Designing a minibinder against a RelE/ParE family toxin

The target is a type II toxin-antitoxin system RelE/ParE family toxin from Periweissella.

Target sequence: MKRKRKFIMYIDSQRHNYFAEYYQQLPKRDRKKMLALMIQIQEINLLIAQRQLWVRRVARDFYELRCYVDRGIMHCAYFFVVNDYYIITNAYLKIDKEQAYQEQLIAEKRKAEWSLTNAN

Starting minibinder: SDAKALDIVLKALAEVRKSNDEDSEEEYAFILQDLQAILAEMAVNSDIEEVRSILRKVPKVLPPFSKRFFENLDAFVDSFSEHREEFRELLDS

Structure prediction before any mutation:
């Protein structure tokens, strides 16, 4: 059964759209790759996406997109919600494990903030 | 041209697929995303039936693992057409 999913960008209480701010600074080629990847992840089987190294599961409800560019791999963290939405929390170019760990802490904090705002 | 770029990417995929080392896995994933970006741009800028005609040839040259990826080609094309306005807005923002 085909499921329809949509990415929604996390926007904080001060109206910061962290993904959009990062995305706007990218070269046009990289922006096209990231958008095409996001659109495709909405449509394909998650197991296939993981086997293609396009998505990695980082926690029970948390995933990361892996967008391959010439200078490395851009990571885009997102979490799954029951109503078939993916909420994007942050994006970054991976430099090392410590940076990735700190980015995941940020992602979990934004998920917690999202959950408080969207309770009931 | 889009056709020239597509041919280059498909030939690159075939060459990388012949390798079995770990470096080729990341290279394969990278090139598949280039293919995806080319197809997405074609779907936005071209007649959707023209894109479907091209896509019918792509599964014939890809390795078996990639067949599962292309099982969703129709959904990919339809989704991209539905998101054309969103695609443009994100690029222009």
């Amino acid at each position: 059964m085909k499921r329809k999913r949509k990415f929604i960008m996390y926007i904080d209480s001060q109206r910061h759209n962290y993904f959009a701010e990062y995305y706007q600074q990218l070269p046009k080629r990289d922006r096209k790759k990231m958008l095409a990847l996001m659109i495709q992840i909405q449509e394909i089987n998650l197991l296939i996406a993981q086997r293609q190294l396009w998505v990695r599961r980082v926690a029970r409800d948390f995933y990361e997109l892996r967008c391959y560019v010439d200078r490395g791999i851009m990571h885009c963290a997102y979490f799954f919600v029951v109503n078939d939405y993916y909420i994007i929390t942050n994006a970054y170019l991976k430099i090392d494990k410590e940076q990735a760990y700190q980015e995941q802490l940020i992602a979990e904090k934004r998920k917690a903030e999202w959950s408080l705002t969207n309770a009931n | 041209s889009d056709a020239k770029a597509l041919d280059i990417v498909l030939k690159a995929l075939a060459e990388v697929r012949k390798s079995n080392d770990e470096d080729s896995e990341e290279e394969y994933a990278f090139i598949l995303q280039d293919l995806q970006a080319i197809l997405a741009e074609m779907a936005v800028n071209s007649d959707i039936e023209e894109v479907r005609s091209i896509l019918r040839k792509v599964p014939k040259v890809l390795p078996p693992f990639s067949k599962r990826f292309f099982e969703n080609l129709d959904a990919f094309v339809d989704s991209f057409s539905e998101h054309r306005e969103e695609f443009r807005e994100l690029l222009d923002s």

All structures and changes in binding described here are a computational model's predictions, not experimental observations.

The first mutant, E26I+A37D+A75W+F76H, ranked far lower than the starting design, and no reliable pose emerged. Binder E26 had formed a salt bridge with target R66 and a hydrogen bond to target Y68, neither of which an isoleucine side chain can supply. That loss may have mattered, but the other mutations could equally have been responsible. The starting design remained the incumbent.

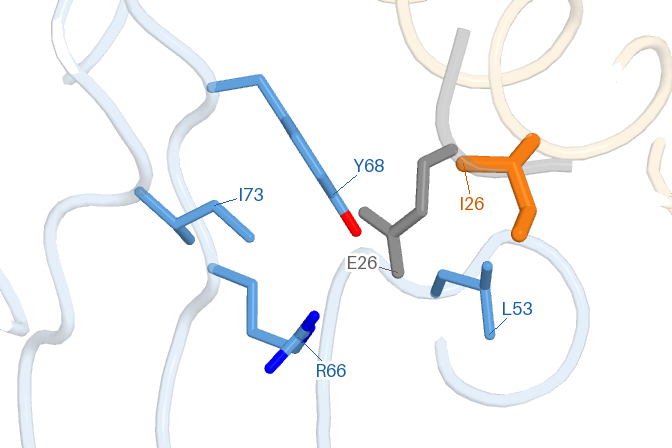
E26I overlaid on the earlier pose near target L53, R66 and Y68, with the old side chain gray, the new one orange and target residues blue. In every panel, a dashed line is a polar contact in that particular model; some don't hold up in repeat predictions, and the text doesn't count them.

F76H alone was predicted to weaken binding greatly, again leaving the binder's placement uncertain. F76, in the binder's fourth helix, had rested against target Q40. Histidine is smaller and more polar, and in this background it apparently could not stand in for the phenyl ring.

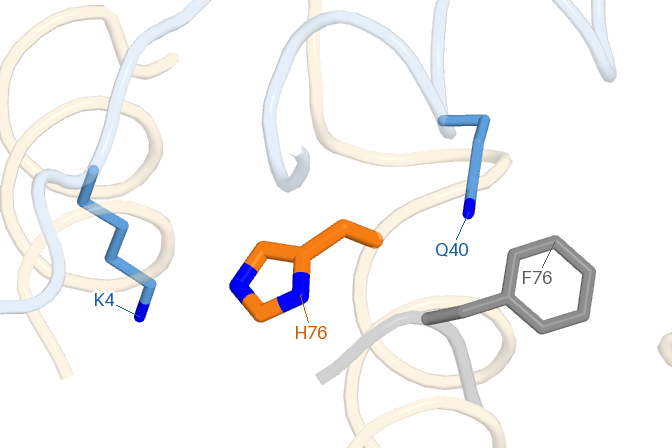
F76H overlaid on the earlier pose, with target K4 and Q40.

A75L was far inferior by the score and gave no dependable complex. Binder A75, also in the fourth helix, had only grazed target K2, so its contacts did not explain the result. Leucine may have been too bulky for the available space.

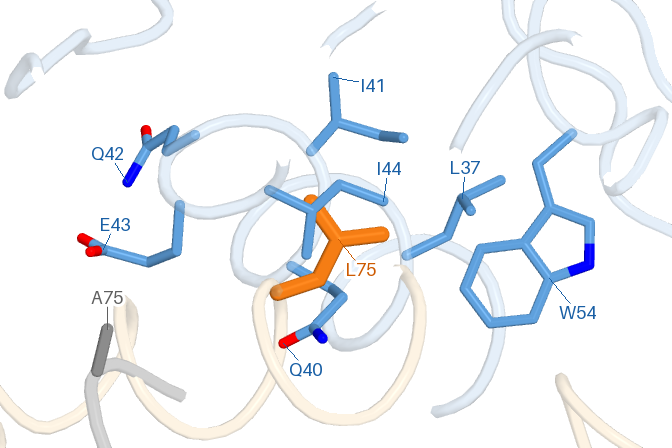
A75L overlaid on the earlier pose, with target Q40, E43, I44 and W54.

N72V ranked about level with the incumbent and was not kept. Binder N72 had lain against target I44, whereas valine found no lasting partner. Elsewhere, binder F87 and L90 gained packing on target A36 and R31, while binder S79 lost its hydrogen bond to target E43. The asparagine's contact seemed dispensable.

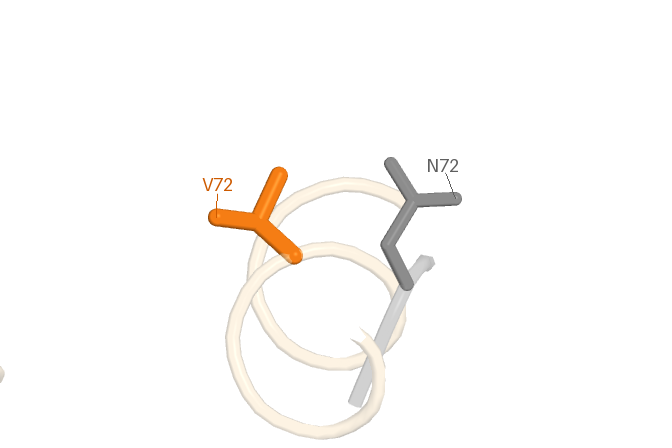
N72V with the old binder overlaid on the new pose and no target residue near enough to draw.

F30S+F76H+S79T+L91I was predicted to strengthen binding and became the incumbent. In the binder's second helix, F30 had packed against target Y68 and V69; serine kept the Y68 contact and hydrogen-bonded to target K33. Binder H76 retained the packing on target Q40 and added a hydrogen bond to it. Binder T79 touched target E43 without the former hydrogen bond, and binder I91 made a backbone hydrogen bond to target K28.

The pose shifted, bringing binder L90 against target R31 and K32. No single mutation could be credited, but F76H, so damaging alone, was evidently acceptable in this company. The effect of a side chain can depend on the rest of the design.

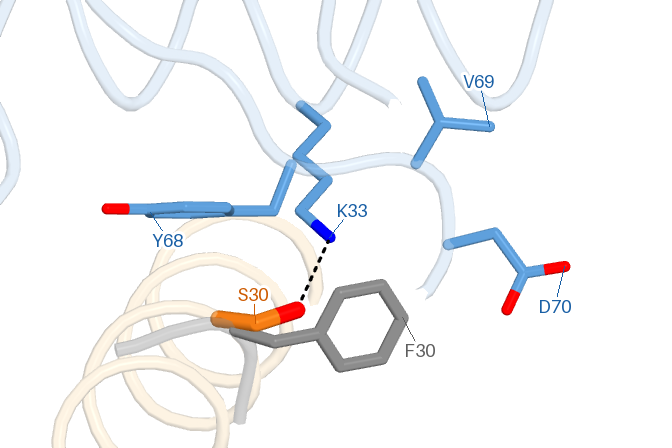
F30S with target K33, Y68, V69 and D70.

A29I+Q33L+E86S+I91N ranked much worse than the new incumbent, with no trustworthy pose. Binder A29 had made a backbone hydrogen bond to target W54. Binder Q33 had nestled among target K33, L37, W54 and Y68 while hydrogen-bonding to the backbone of target R66 and Y68. Leucine cannot make those side-chain bonds, a plausible cause, although Q33L was not isolated.

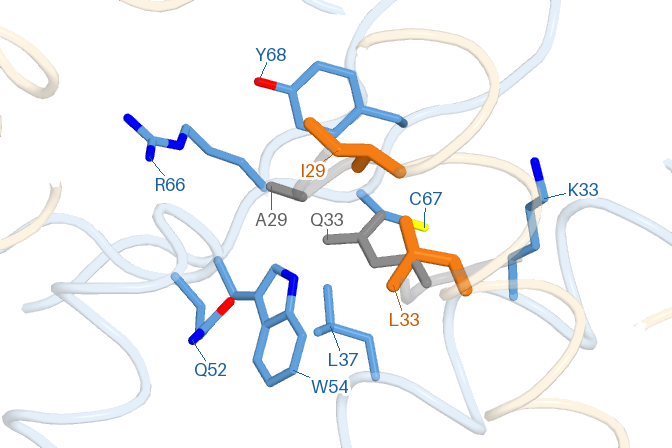
Q33L and A29I with target K33, L37, W54, R66 and Y68.

A29P was predicted to weaken binding severely, and the model could not settle on a complex. Binder A29 had touched target Y68 while its backbone bonded to target W54. Proline lacks an amide hydrogen and tends to bend helices, so it probably disturbed this close approach by the second helix.

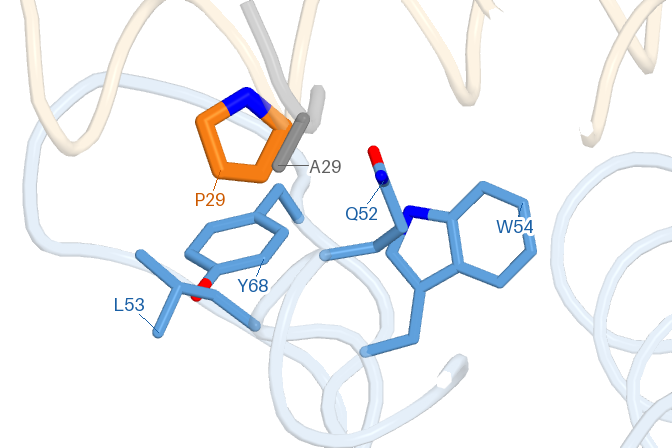
A29P with target Q52, L53, W54 and Y68.

E86R ranked lower. Binder E86, in the fourth helix, had only brushed target L35 and I39, but arginine brought a positive charge near target K6. The pose moved, and binder L90 lost its packing on target R31 and K32. Repulsion between like charges was a reasonable explanation.

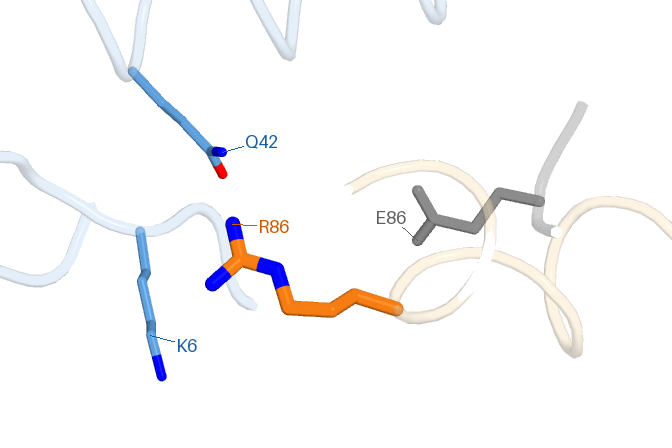
E86R with the old binder overlaid on the new pose, beside target K6 and Q42.

A29L+Q33L+Q36T+T79N was greatly inferior by the score and yielded no credible pose. Binder A29, Q33 and Q36 had all contacted target W54, and binder T79 had touched target E43. As before, enlarging residue 29 came together with removing the amide of Q33, so crowding and lost hydrogen bonds could not be told apart.

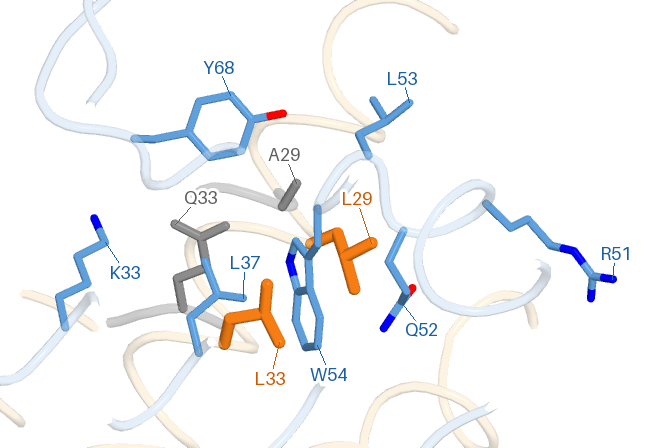
Q33L and A29L overlaid on the earlier pose, with target K33, L37, W54 and Y68.

E41D left predicted binding essentially unchanged and was not adopted. The shorter acid preserved this second-helix position's salt bridge with target K32, and binder F65 picked up a contact with target I48. Charge seemed to matter more here than side-chain length.

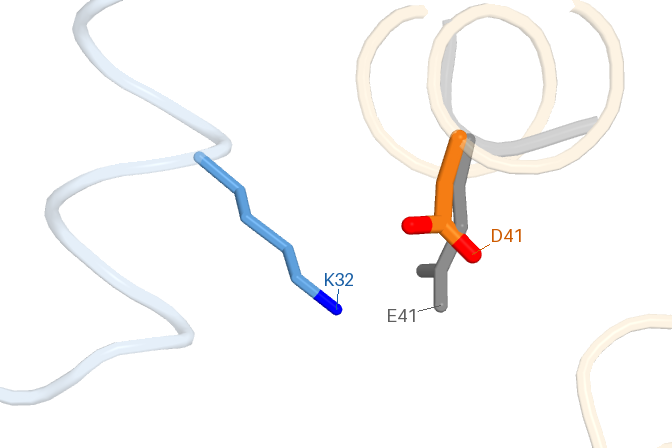
E41D with target K32.

L32K ranked higher and was carried forward. Binder L32, in the second helix, had packed on target W54, and the lysine instead hydrogen-bonded to target Q52. Both target residues lie in a loop, where a long, flexible side chain with a polar tip may have been the better match.

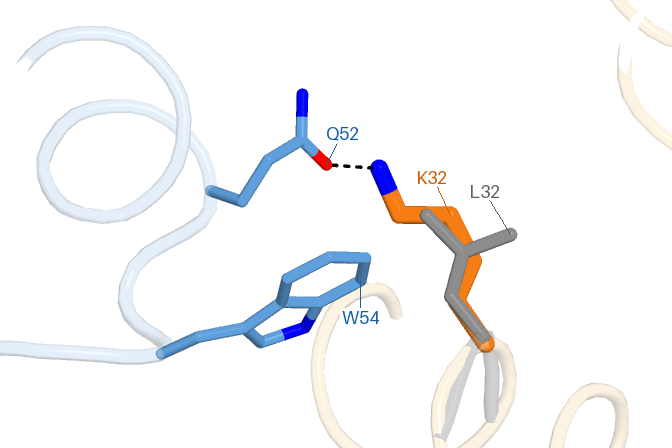
L32K with target Q52 and W54.

E25L+E26F+H83M+E86Q ranked far worse. Binder F26 packed against target L53 and Y68 but gave up the salt bridge with target R66. Binder M83 extended the histidine's contact with target I39 to L35 and M38, while binder L25 and Q86 hardly reached the target. The pose shifted, separating binder F80 and F87 from target A36. The added hydrophobic contacts apparently did not offset the losses, though the responsible mutation was unclear.

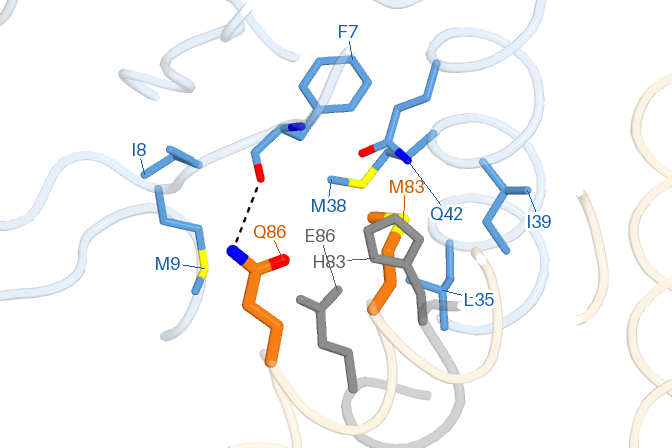
H83M and E86Q with the old binder overlaid on the new pose, near target F7, I8, M9, L35, M38 and I39.

E26A+D34Y+F80L+L90A was predicted to weaken binding sharply, and no convincing complex formed. It removed the acids through which binder E26 paired with target R66, and binder D34 with target R29 and K33. It also shrank binder F80, which had covered target A36 and I39, and binder L90, which had touched target Y23, R31, K32 and L35. Any of these losses could have contributed.

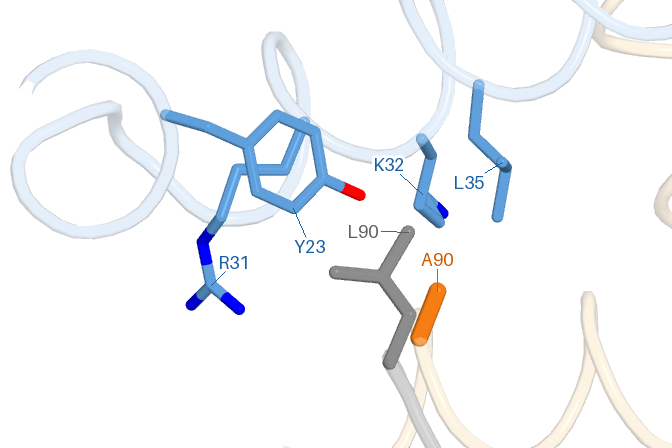
L90A with target Y23, R31, K32 and L35.

A40L was superior by the score and became the incumbent. Binder A40, in the second helix, had scarcely reached target A36, whereas leucine packed on both L35 and A36 of that target helix. It probably filled an unused hydrophobic space. Binder L90 also gained a backbone hydrogen bond to target Y23, although binder D34 lost its salt bridge with target R29.

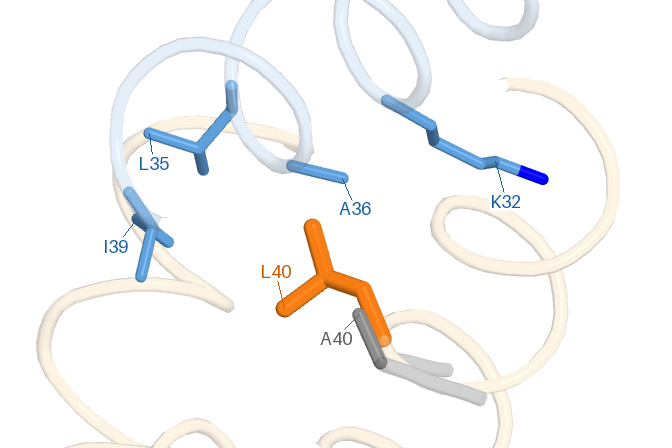
A40L with target K32, L35, A36 and I39.

A37I ranked much lower. Binder A37, a helical turn from L40, had fitted against target K32 and K33; isoleucine contacted target R29 and K33 instead. Binder S30 lost its hydrogen bonds to target K33, and binder L90 its bond to target Y23. The branched side chain may have been too large for the helices to sit as before.

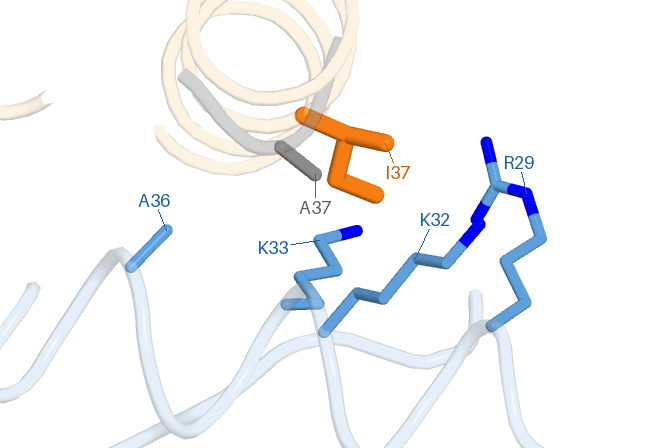
A37I with target R29, K32, K33 and A36.

With Q36L, binding was predicted to weaken substantially. Leucine touched target Q40 and W54 just as binder Q36 had, so the local contacts did not account for the drop. The pose shifted, however, and binder T79, F80 and L90 lost contacts with target E43, A36 and Y23, respectively. Glutamine's shape or polarity may have helped seat the binder.

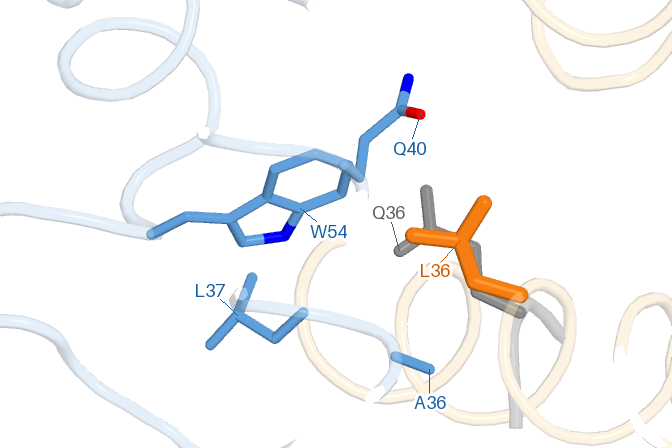
Q36L with target A36, L37, Q40 and W54.

The best design overall was therefore F30S+L32K+A40L+F76H+S79T+L91I. It ranked far higher than the starting design, and its interface was predicted with confidence.

Final minibinder: SDAKALDIVLKALAEVRKSNDEDSEEEYASIKQDLQAILLEMAVNSDIEEVRSILRKVPKVLPPFSKRFFENLDAHVDTFSEHREEFRELIDS

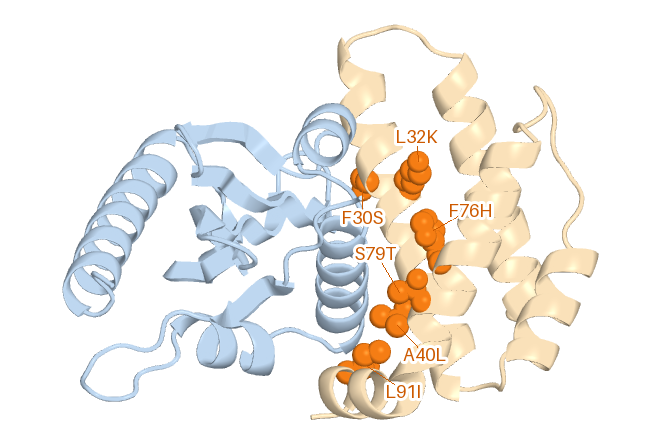
The final complex, with the target pale blue, the binder pale orange and side chains that differ from the start as orange spheres.

The predictions favored a binder whose second and fourth helices carried the interface. Around target W54 and Y68, they favored a small alanine at binder position 29, glutamine at 33 to bond with the target backbone, and glutamine at 36. Lysine outranked leucine at binder position 32, though in the final model it lay against target W54 without the hydrogen bond to Q52. Acids at binder positions 26, 34, 41 and 92 paired with target R66, K33, K32 and K28, respectively, and either acid served at 41. The evidence for keeping binder E26, Q33 and D34 came only from contacts and combined mutants.

On the target helix bearing L35, A36 and I39, the predictions favored hydrophobic cover from binder L40, F80, F87, L90 and I91, with the benefit isolated only for L40. Binder S30 and H76 offered hydrogen bonds to target K33 and Q40, but were favored only as part of a set with T79 and I91. The changes to avoid, by these predictions, were proline at binder position 29, leucine at 36, larger hydrophobic side chains at 37 or 75, arginine at 86, and histidine at 76 introduced on its own.